Target, a YCII-related domain-containing protein from Actinomycetes (possibly a single domain of it): MQYCLLMHYQEGPEAGLSEEDMAPARAAFARYADDLDAAGVLIGTQVLQSASATTTYTARNGKPEIQDGPFAETRERLGGVFVIDVPDLDAALQWAGRCPAAQWGSVEVRPVAVTYARGTGWYTP

Starting binder, a 115-residue nanobody (VHH): QLQLVESGGGLVQAGGSMRLSCAASRNISKYVVGWHRQAPGKQRELVAKIFVKITIYADSVKGRFTISRDNTKNTVYLQMNSLKVEDTAVYYCAAYDFDDIAEYWGQGTQVTVSS

Here is the predicted structure of the unmutated complex.
Amino acid sequence: MQYCLLMHYQEGPEAGLSEEDMAPARAAFARYADDLDAAGVLIGTQVLQSASATTTYTARNGKPEIQDGPFAETRERLGGVFVIDVPDLDAALQWAGRCPAAQWGSVEVRPVAVTYARGTGWYTP
Amino acid sequence: QLQLVESGGGLVQAGGSMRLSCAASRNISKYVVGWHRQAPGKQRELVAKIFVKITIYADSVKGRFTISRDNTKNTVYLQMNSLKVEDTAVYYCAAYDFDDIAEYWGQGTQVTVSS
């Protein structure tokens, strides 16, 4: 069963952290990915650029609008995702507890309903 | 290897203030450092964390407690104001090192709030 581990945290630069301050946490994310891969459960990961690099497109009622910045302004920002394949929620929560983002942010654990894979198409994970 | 020693606990009247200190045996400027507490018959709970300048508080202490650090002294503080009887607990300092993926704990200090 696949789960999204959605990482939410306050961004280091926005909080006044230097690149040196953030380097240990970035290295921990790299090791976390290696651990997931070594356990054979890593499907993929995307660590996003800052929310300030976001462009939001909406087209409600056929009126396209383009906005700099994220859809919602929050103190903890969506920073990335790990997609993992594990037996159940308890296994997913064990991995969420080991995620570096849990140390100063939150990890939202959501099961995947359907996925698309290149070469395979749509399937239920 | 990393040693943490809490101090500043004791007896205080409700409505009073107290400051806890957590002295580290070496530089902890890059650690996530926090205070946890355990009341009698309850599980240990997070009180506050600090990661460089980022601070996190339990809802029960927001606005009353302040976590801060002095890197020149390798010390993290918990300033506790407007104390309540339910704040009575053993308070523990904990530090997490991203490099070693290790968590270090102090021995705890008792805080007792009398009515």

The site was largely helical. Binder CDR2 residues F51, V52, I54 and I56 covered a mostly hydrophobic patch around target L17 and W104. In CDR3, binder F98 lay against target P24, A25 and A28. Binder K49 and Y96 met target Q103, and binder K30 formed a salt bridge with target D21. Numbering is sequential along each chain and follows no antibody scheme.

All structures and binding outcomes are computed predictions, unsupported by any affinity measurement. Each candidate was made from, and compared with, the best design so far, called the working design.

## Candidate 1: Y96F

Y96F in CDR3 was predicted to weaken binding and was not kept. The tyrosine had rested against target Q103, and without its hydroxyl the binder could not be placed reliably. That contact alone did not explain the loss.

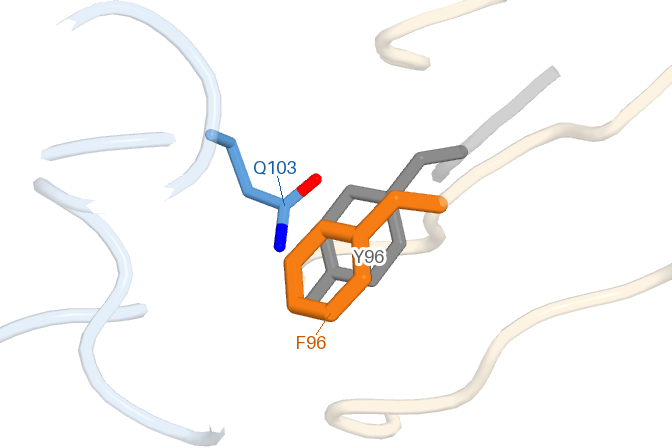
Y96F beside target Q103, with the old side chain gray, the new one orange and the target blue. In every panel, a dashed line is a polar contact in that particular model; the text follows the consensus of the predictions, so the two can differ.

## Candidate 2: F51W and I101L

With F51W in CDR2 and I101L in CDR3, predicted binding was stronger, and both were kept. Binder W51 retained target L17 and W104 and also reached A25. Binder I101 had only grazed target R31, whereas leucine settled against A28, R31 and Y32. Fuller hydrophobic coverage probably helped, although neither change could be credited separately.

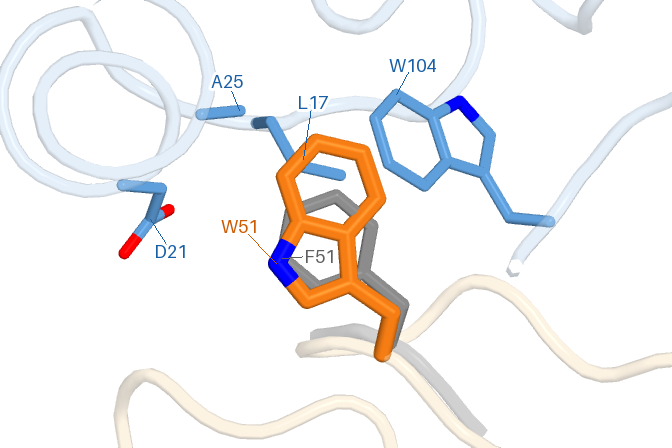
F51W with target L17, D21, A25 and W104.

## Candidate 3: Y96A

Y96A made predicted binding much weaker and was discarded. In the working design, the tyrosine lay against target P100 and Q103 and hydrogen-bonded to the backbone of target R98. Alanine gave no dependable binding arrangement, plausibly because a methyl group cannot span the surface that a ring covers.

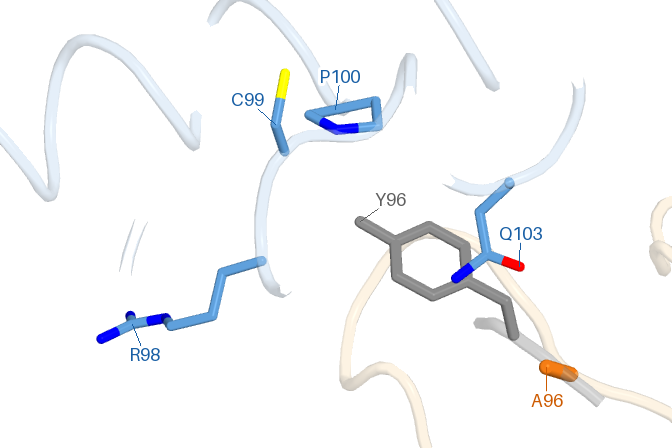
Y96A with target R98, C99, P100 and Q103.

## Candidate 4: I56F and Y96H

Together, I56F in CDR2 and Y96H were predicted to weaken binding greatly, and neither was kept. Binder I56 had touched target W104, while binder Y96 engaged target R98, P100 and Q103. The new complex was poorly defined. Extra bulk at 56 or a smaller, more polar ring at 96 could have been responsible.

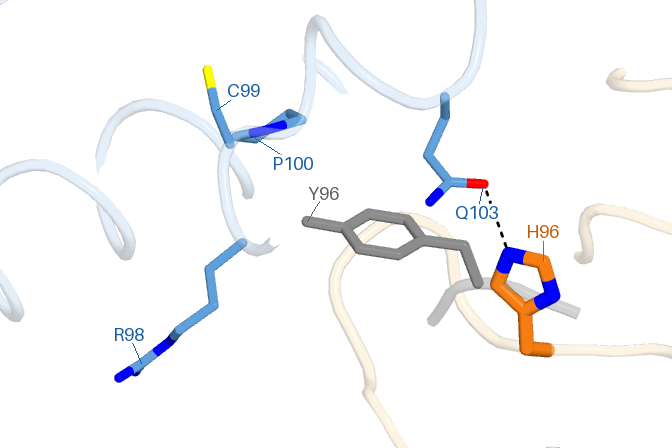
Y96H with target R98, C99, P100 and Q103.

## Candidate 5: I54M, Y96F and F98Y

Predicted binding was weaker with I54M, Y96F and F98Y, so the working design stood. Binder M54 added target Q10, G12 and W104 to its neighbours, but binder F96 retained only target Q103, and binder Y98 traded target W104 for P100. Binder K49 also lost a hydrogen bond to target Q103. These losses may have outweighed methionine's longer reach.

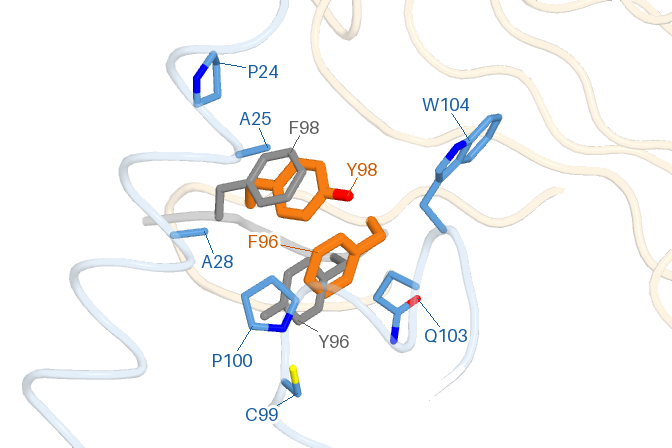
F98Y and Y96F with target P24, A25, A28, P100, Q103 and W104.

## Candidate 6: V32P

V32P in CDR1 was predicted to strengthen binding and entered the working design. Valine and proline both rested on target Q103, so the contacts did not explain the gain. Proline restricts the backbone and may have steadied the loop in a suitable shape.

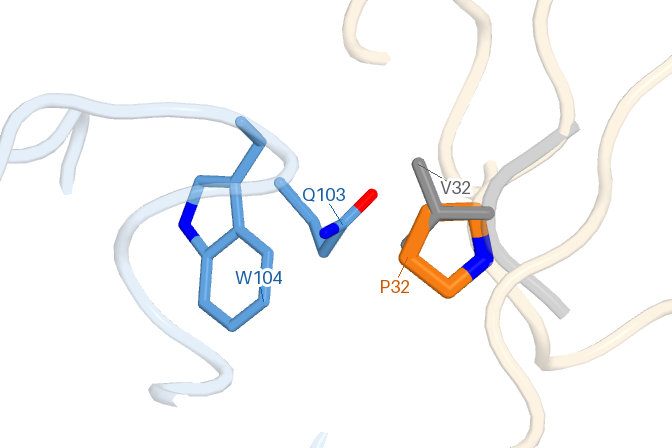
V32P with target Q103 and W104.

## Candidate 7: L101E

L101E in CDR3 gave much weaker predicted binding and was dropped. Leucine had fitted against target A28, R31 and Y32, whereas glutamate left the binder's position uncertain. Although target R31 is positively charged, this surface probably suited a nonpolar side chain better than a carboxylate, which is costly to remove from water.

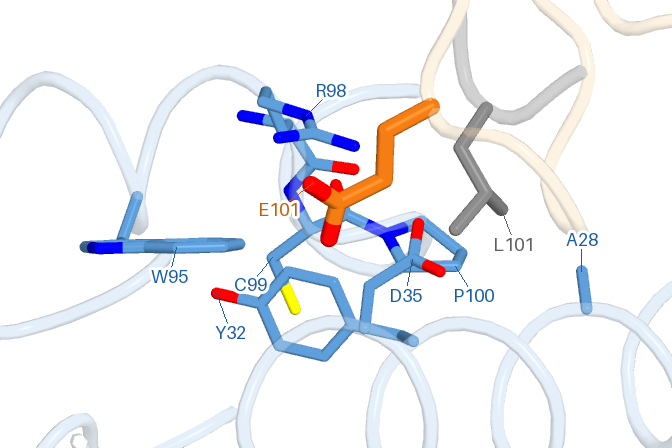
L101E laid onto the earlier design's pose, near target A28, Y32, D35 and R98.

## Candidate 8: W51Y

W51Y in CDR2 was predicted to weaken binding sharply, and tryptophan stayed. The indole had spanned target L17, A25 and W104, but no reliable complex emerged with tyrosine. A smaller ring tipped with a polar hydroxyl may have matched this hydrophobic patch poorly.

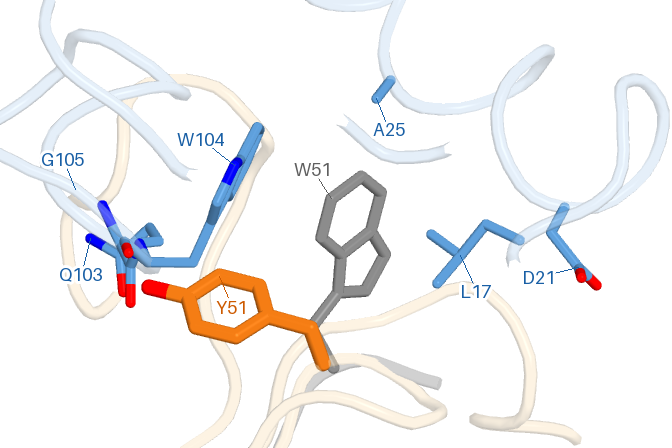
W51Y laid onto the earlier design's pose, near target L17, D21, A25 and W104.

## Candidate 9: I54R, I56L and F98W

Combining I54R, I56L and F98W made predicted binding much weaker, and none was kept. The binder isoleucines had covered target A15, L17 and W104, and binder F98 had covered target P24, A25, A28 and W104. The variant had no well-defined placement. Added charge, altered branching or an oversized ring could each have disturbed these nonpolar contacts.

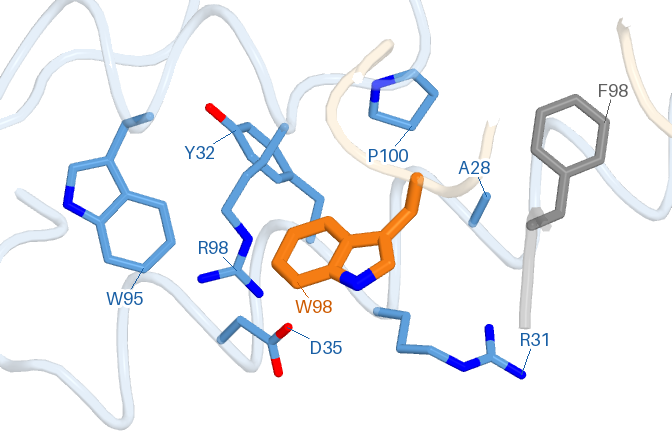
F98W laid onto the earlier design's pose, near target A28, R31, Y32 and P100.

## Candidate 10: E103L

E103L in CDR3 left predicted binding essentially unchanged and was not adopted. Both glutamate and leucine merely brushed target Q103, suggesting that a hydrophobic side chain had little surface to bury here.

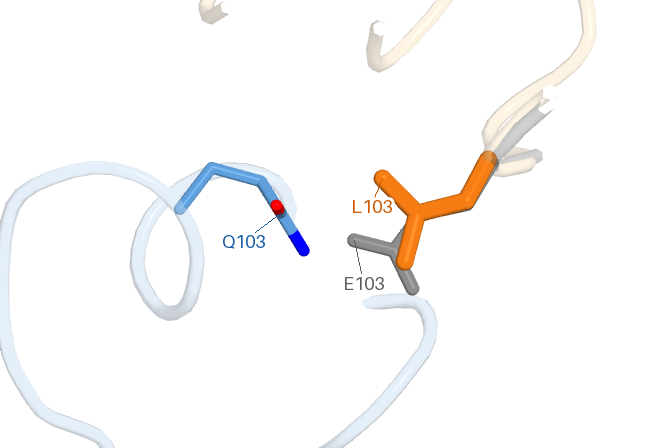
Binder change E103L beside target Q103.

## Candidate 11: Y96F

Y96F, now made in a binder carrying P32, W51 and L101, was predicted to strengthen binding and was kept. Tyrosine had touched target P100 and Q103 and hydrogen-bonded to the R98 backbone. Phenylalanine lay against target R98 and Q103 without that bond, and the salt bridge from binder D99 to target R31 also disappeared. These contacts did not readily explain the gain, but the contrast with candidate 1 showed that the effect depended on the surrounding sequence.

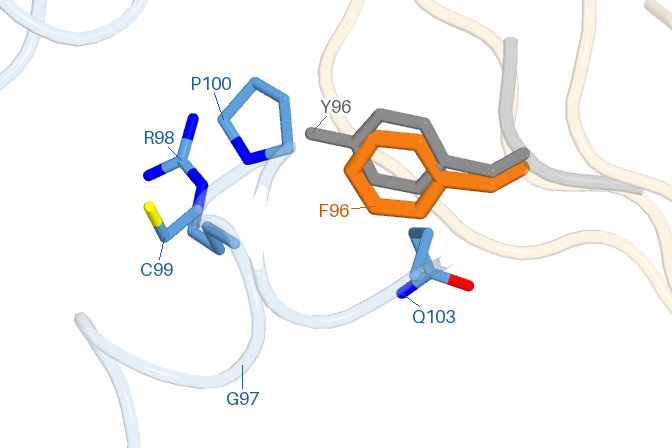
Y96F with target G97, R98, C99, P100 and Q103.

## Candidate 12: K49G, I54P and F98R

With K49G, I54P and F98R, predicted binding was far weaker, and the set was rejected. The binder could not be positioned with confidence. Glycine removed the side chain that had hydrogen-bonded to target Q103, proline may have distorted CDR2 beside target A15 and W104, and arginine replaced a ring suited to nonpolar target P24, A25 and A28. Their effects were not separable.

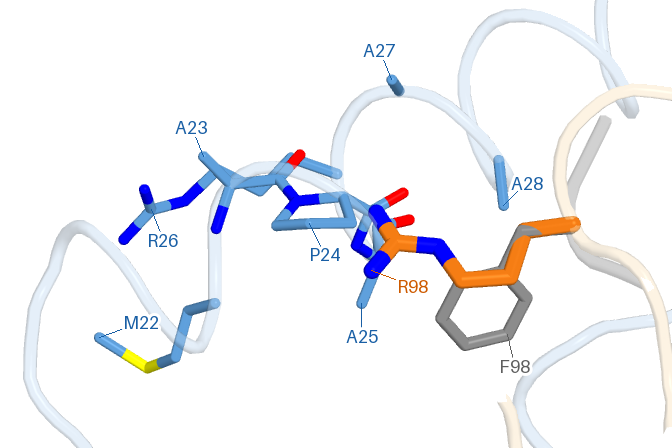
F98R laid onto the earlier design's pose, near target P24, A25, R26 and A28.

## Candidate 13: K30R, I54L and F96I

K30R, I54L and F96I were jointly predicted to weaken binding greatly and were discarded. Binder R30 in CDR1 gained salt bridges to target E20 and D21, and binder L54 added target L17. However, binder I96 lost target R98, binder P32 left target Q103, and binder F98 left target W104. The new charge pairs apparently could not offset disturbed packing around the CDR3 aromatic positions.

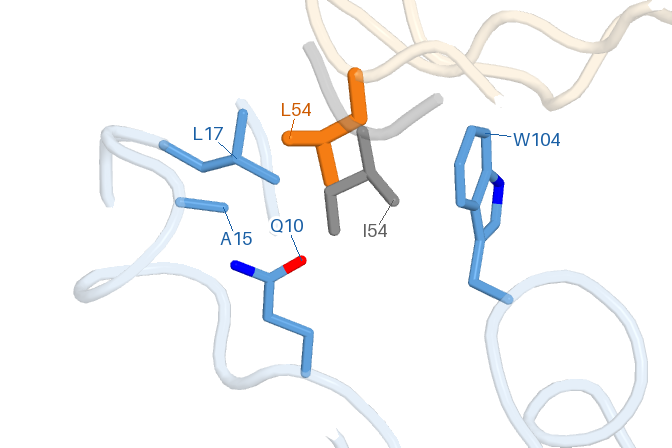
I54L with target Q10, A15, L17 and W104.

## Candidate 14: Y31D, K49N and A102D

Y31D, K49N and A102D, one in each CDR, gave stronger predicted binding, and all were carried forward. Like lysine, binder N49 hydrogen-bonded to both the backbone and side chain of target Q103. Binder positions 31 and 102 had no persistent target contact before or after. The shorter asparagine might have made its bonds at less cost in flexibility, but the contacts did not identify the source of the gain.

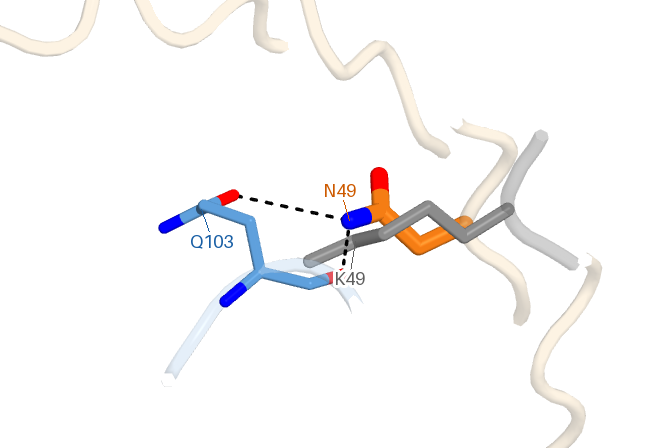
K49N beside target Q103.

## Candidate 15: W51Q

After W51Q, predicted binding was much weaker, and the change was dropped. Glutamine retained target W104 but lost L17 and A25, while binder I54 also parted from target W104. A flexible polar amide was probably a poor substitute for the broad indole surface.

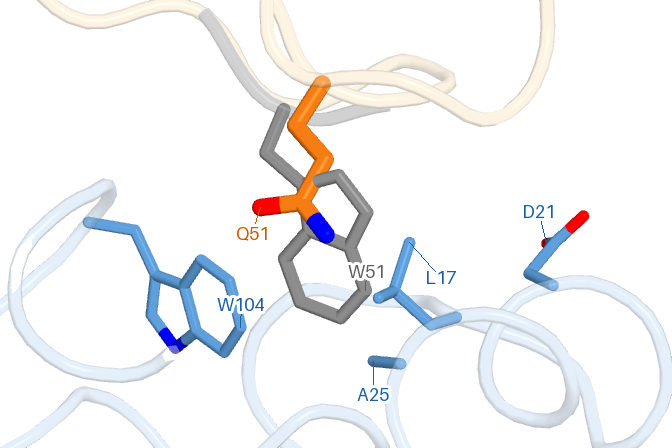
W51Q with target L17, D21, A25 and W104.

## Candidate 16: W51L

W51L was predicted to weaken binding and was not kept. Leucine likewise held target W104 while losing L17 and A25. The penalty was smaller than with glutamine or tyrosine, suggesting that nonpolar character mattered here alongside tryptophan's reach.

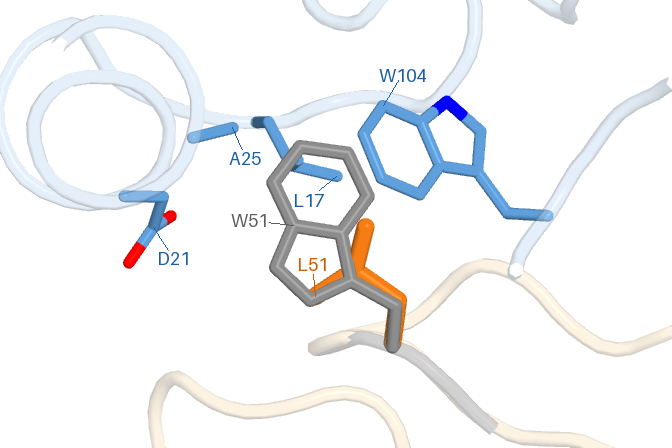
W51L with target L17, D21, A25 and W104.

## Candidate 17: N49P, F98Y and L101I

The combination of N49P, F98Y and L101I made predicted binding far weaker and was rejected. Proline, which cannot donate hydrogen bonds, lost the links to target Q103. Binder Y98 kept the phenylalanine's contacts, and binder I101 exchanged target Y32 for R98. Binder P32 and I56 both lost target W104. A loosened hold on target Q103 and W104 was a plausible cause, though no change was isolated.

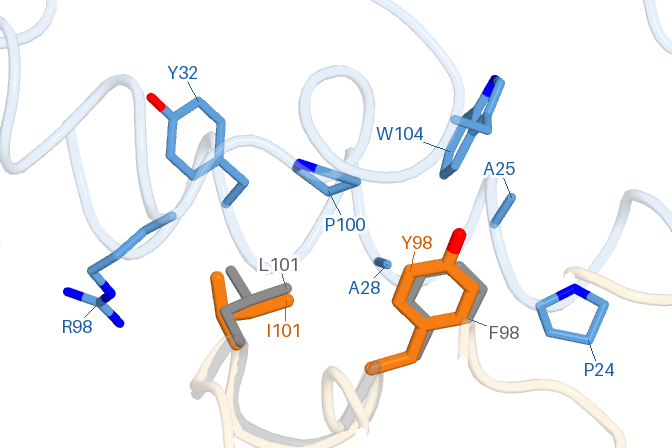
F98Y and L101I with target P24, A25, A28, Y32, R98 and W104.

## Candidate 18: P32T

P32T in CDR1 led to weaker predicted binding, so proline remained. Threonine gained a hydrogen bond to target Q103 but lost contact with target W104. The bond apparently did not compensate for proline's packing or backbone restraint.

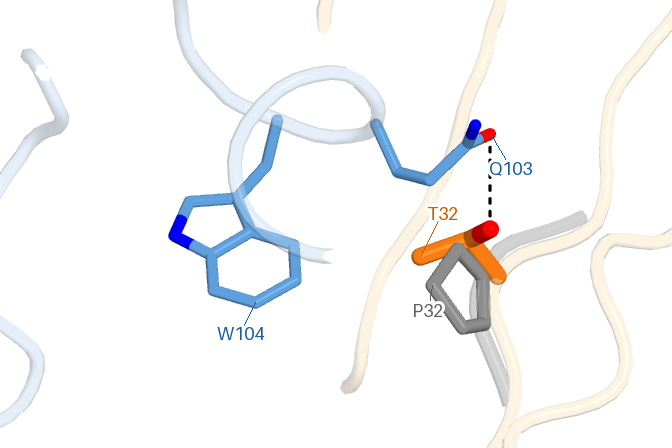
P32T with target Q103 and W104.

## Candidate 19: K53W

K53W in CDR2 was predicted to weaken binding severely and was discarded. Lysine had lain along target G16 and L17 and hydrogen-bonded to the G16 backbone. Tryptophan yielded no trustworthy arrangement, perhaps because its rigid bulk could not follow this target loop as a slender lysine did.

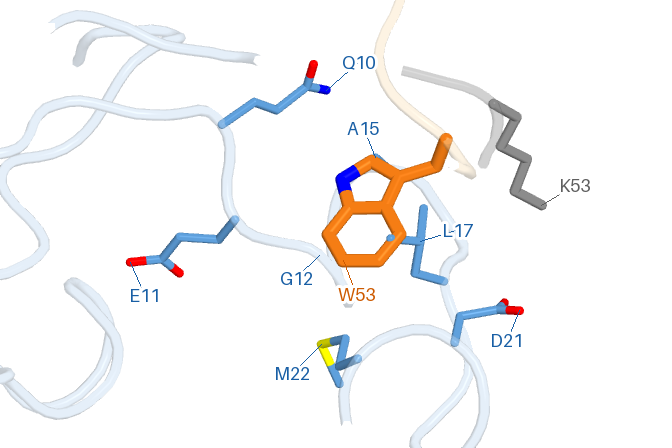
K53W laid onto the earlier design's pose, near target Q10, A15, L17 and D21.

## Final design and target preferences

Candidate 14 was the best overall, with much stronger predicted binding than the start and a confidently modelled interface. It carried Y31D, V32P, K49N, F51W, Y96F, I101L and A102D.

Final sequence: QLQLVESGGGLVQAGGSMRLSCAASRNISKDPVGWHRQAPGKQRELVANIWVKITIYADSVKGRFTISRDNTKNTVYLQMNSLKVEDTAVYYCAAFDFDDLDEYWGQGTQVTVSS

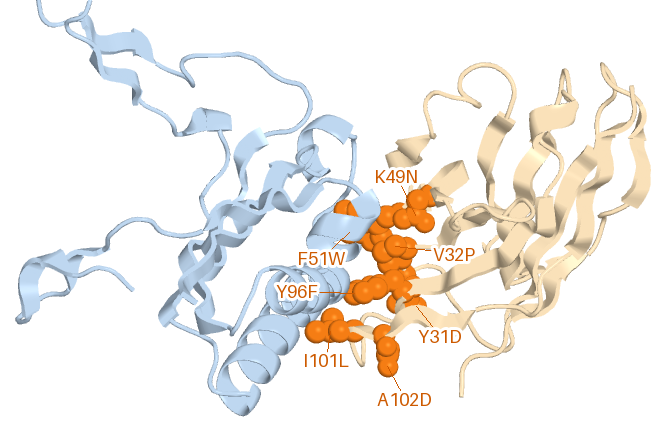
The final complex, with the target pale blue, the binder pale orange and side chains that differ from the start as orange spheres.

The predictions favored closely fitted hydrophobic side chains. These were binder tryptophan at 51 across target L17, A25 and W104, leucine at 101 against target A28, R31 and Y32, and proline at 32 beside target Q103 and W104. Binder position 96 favored a six-membered aromatic ring against target R98, P100 and Q103, with phenylalanine surpassing tyrosine only in the later background. Binder F98, on the target helix bearing P24, A25 and A28, and binder I54 and I56, near target W104, were also retained, although their alternatives were tested only in combinations.

Polar contacts completed the modelled interface: binder N49 hydrogen-bonded to target Q103, binder K53 bonded to the target G16 backbone, and binder D99 paired with target R31. In the binder, the predictions disfavored smaller or more polar residues at 51, alanine at 96, glutamate at 101, threonine at 32 and tryptophan at 53, as well as combinations that removed the hydrogen-bonding side chain at 49. Added hydrogen bonds or salt bridges did not improve predicted binding in candidates that also gave up packing around target Q103 and W104.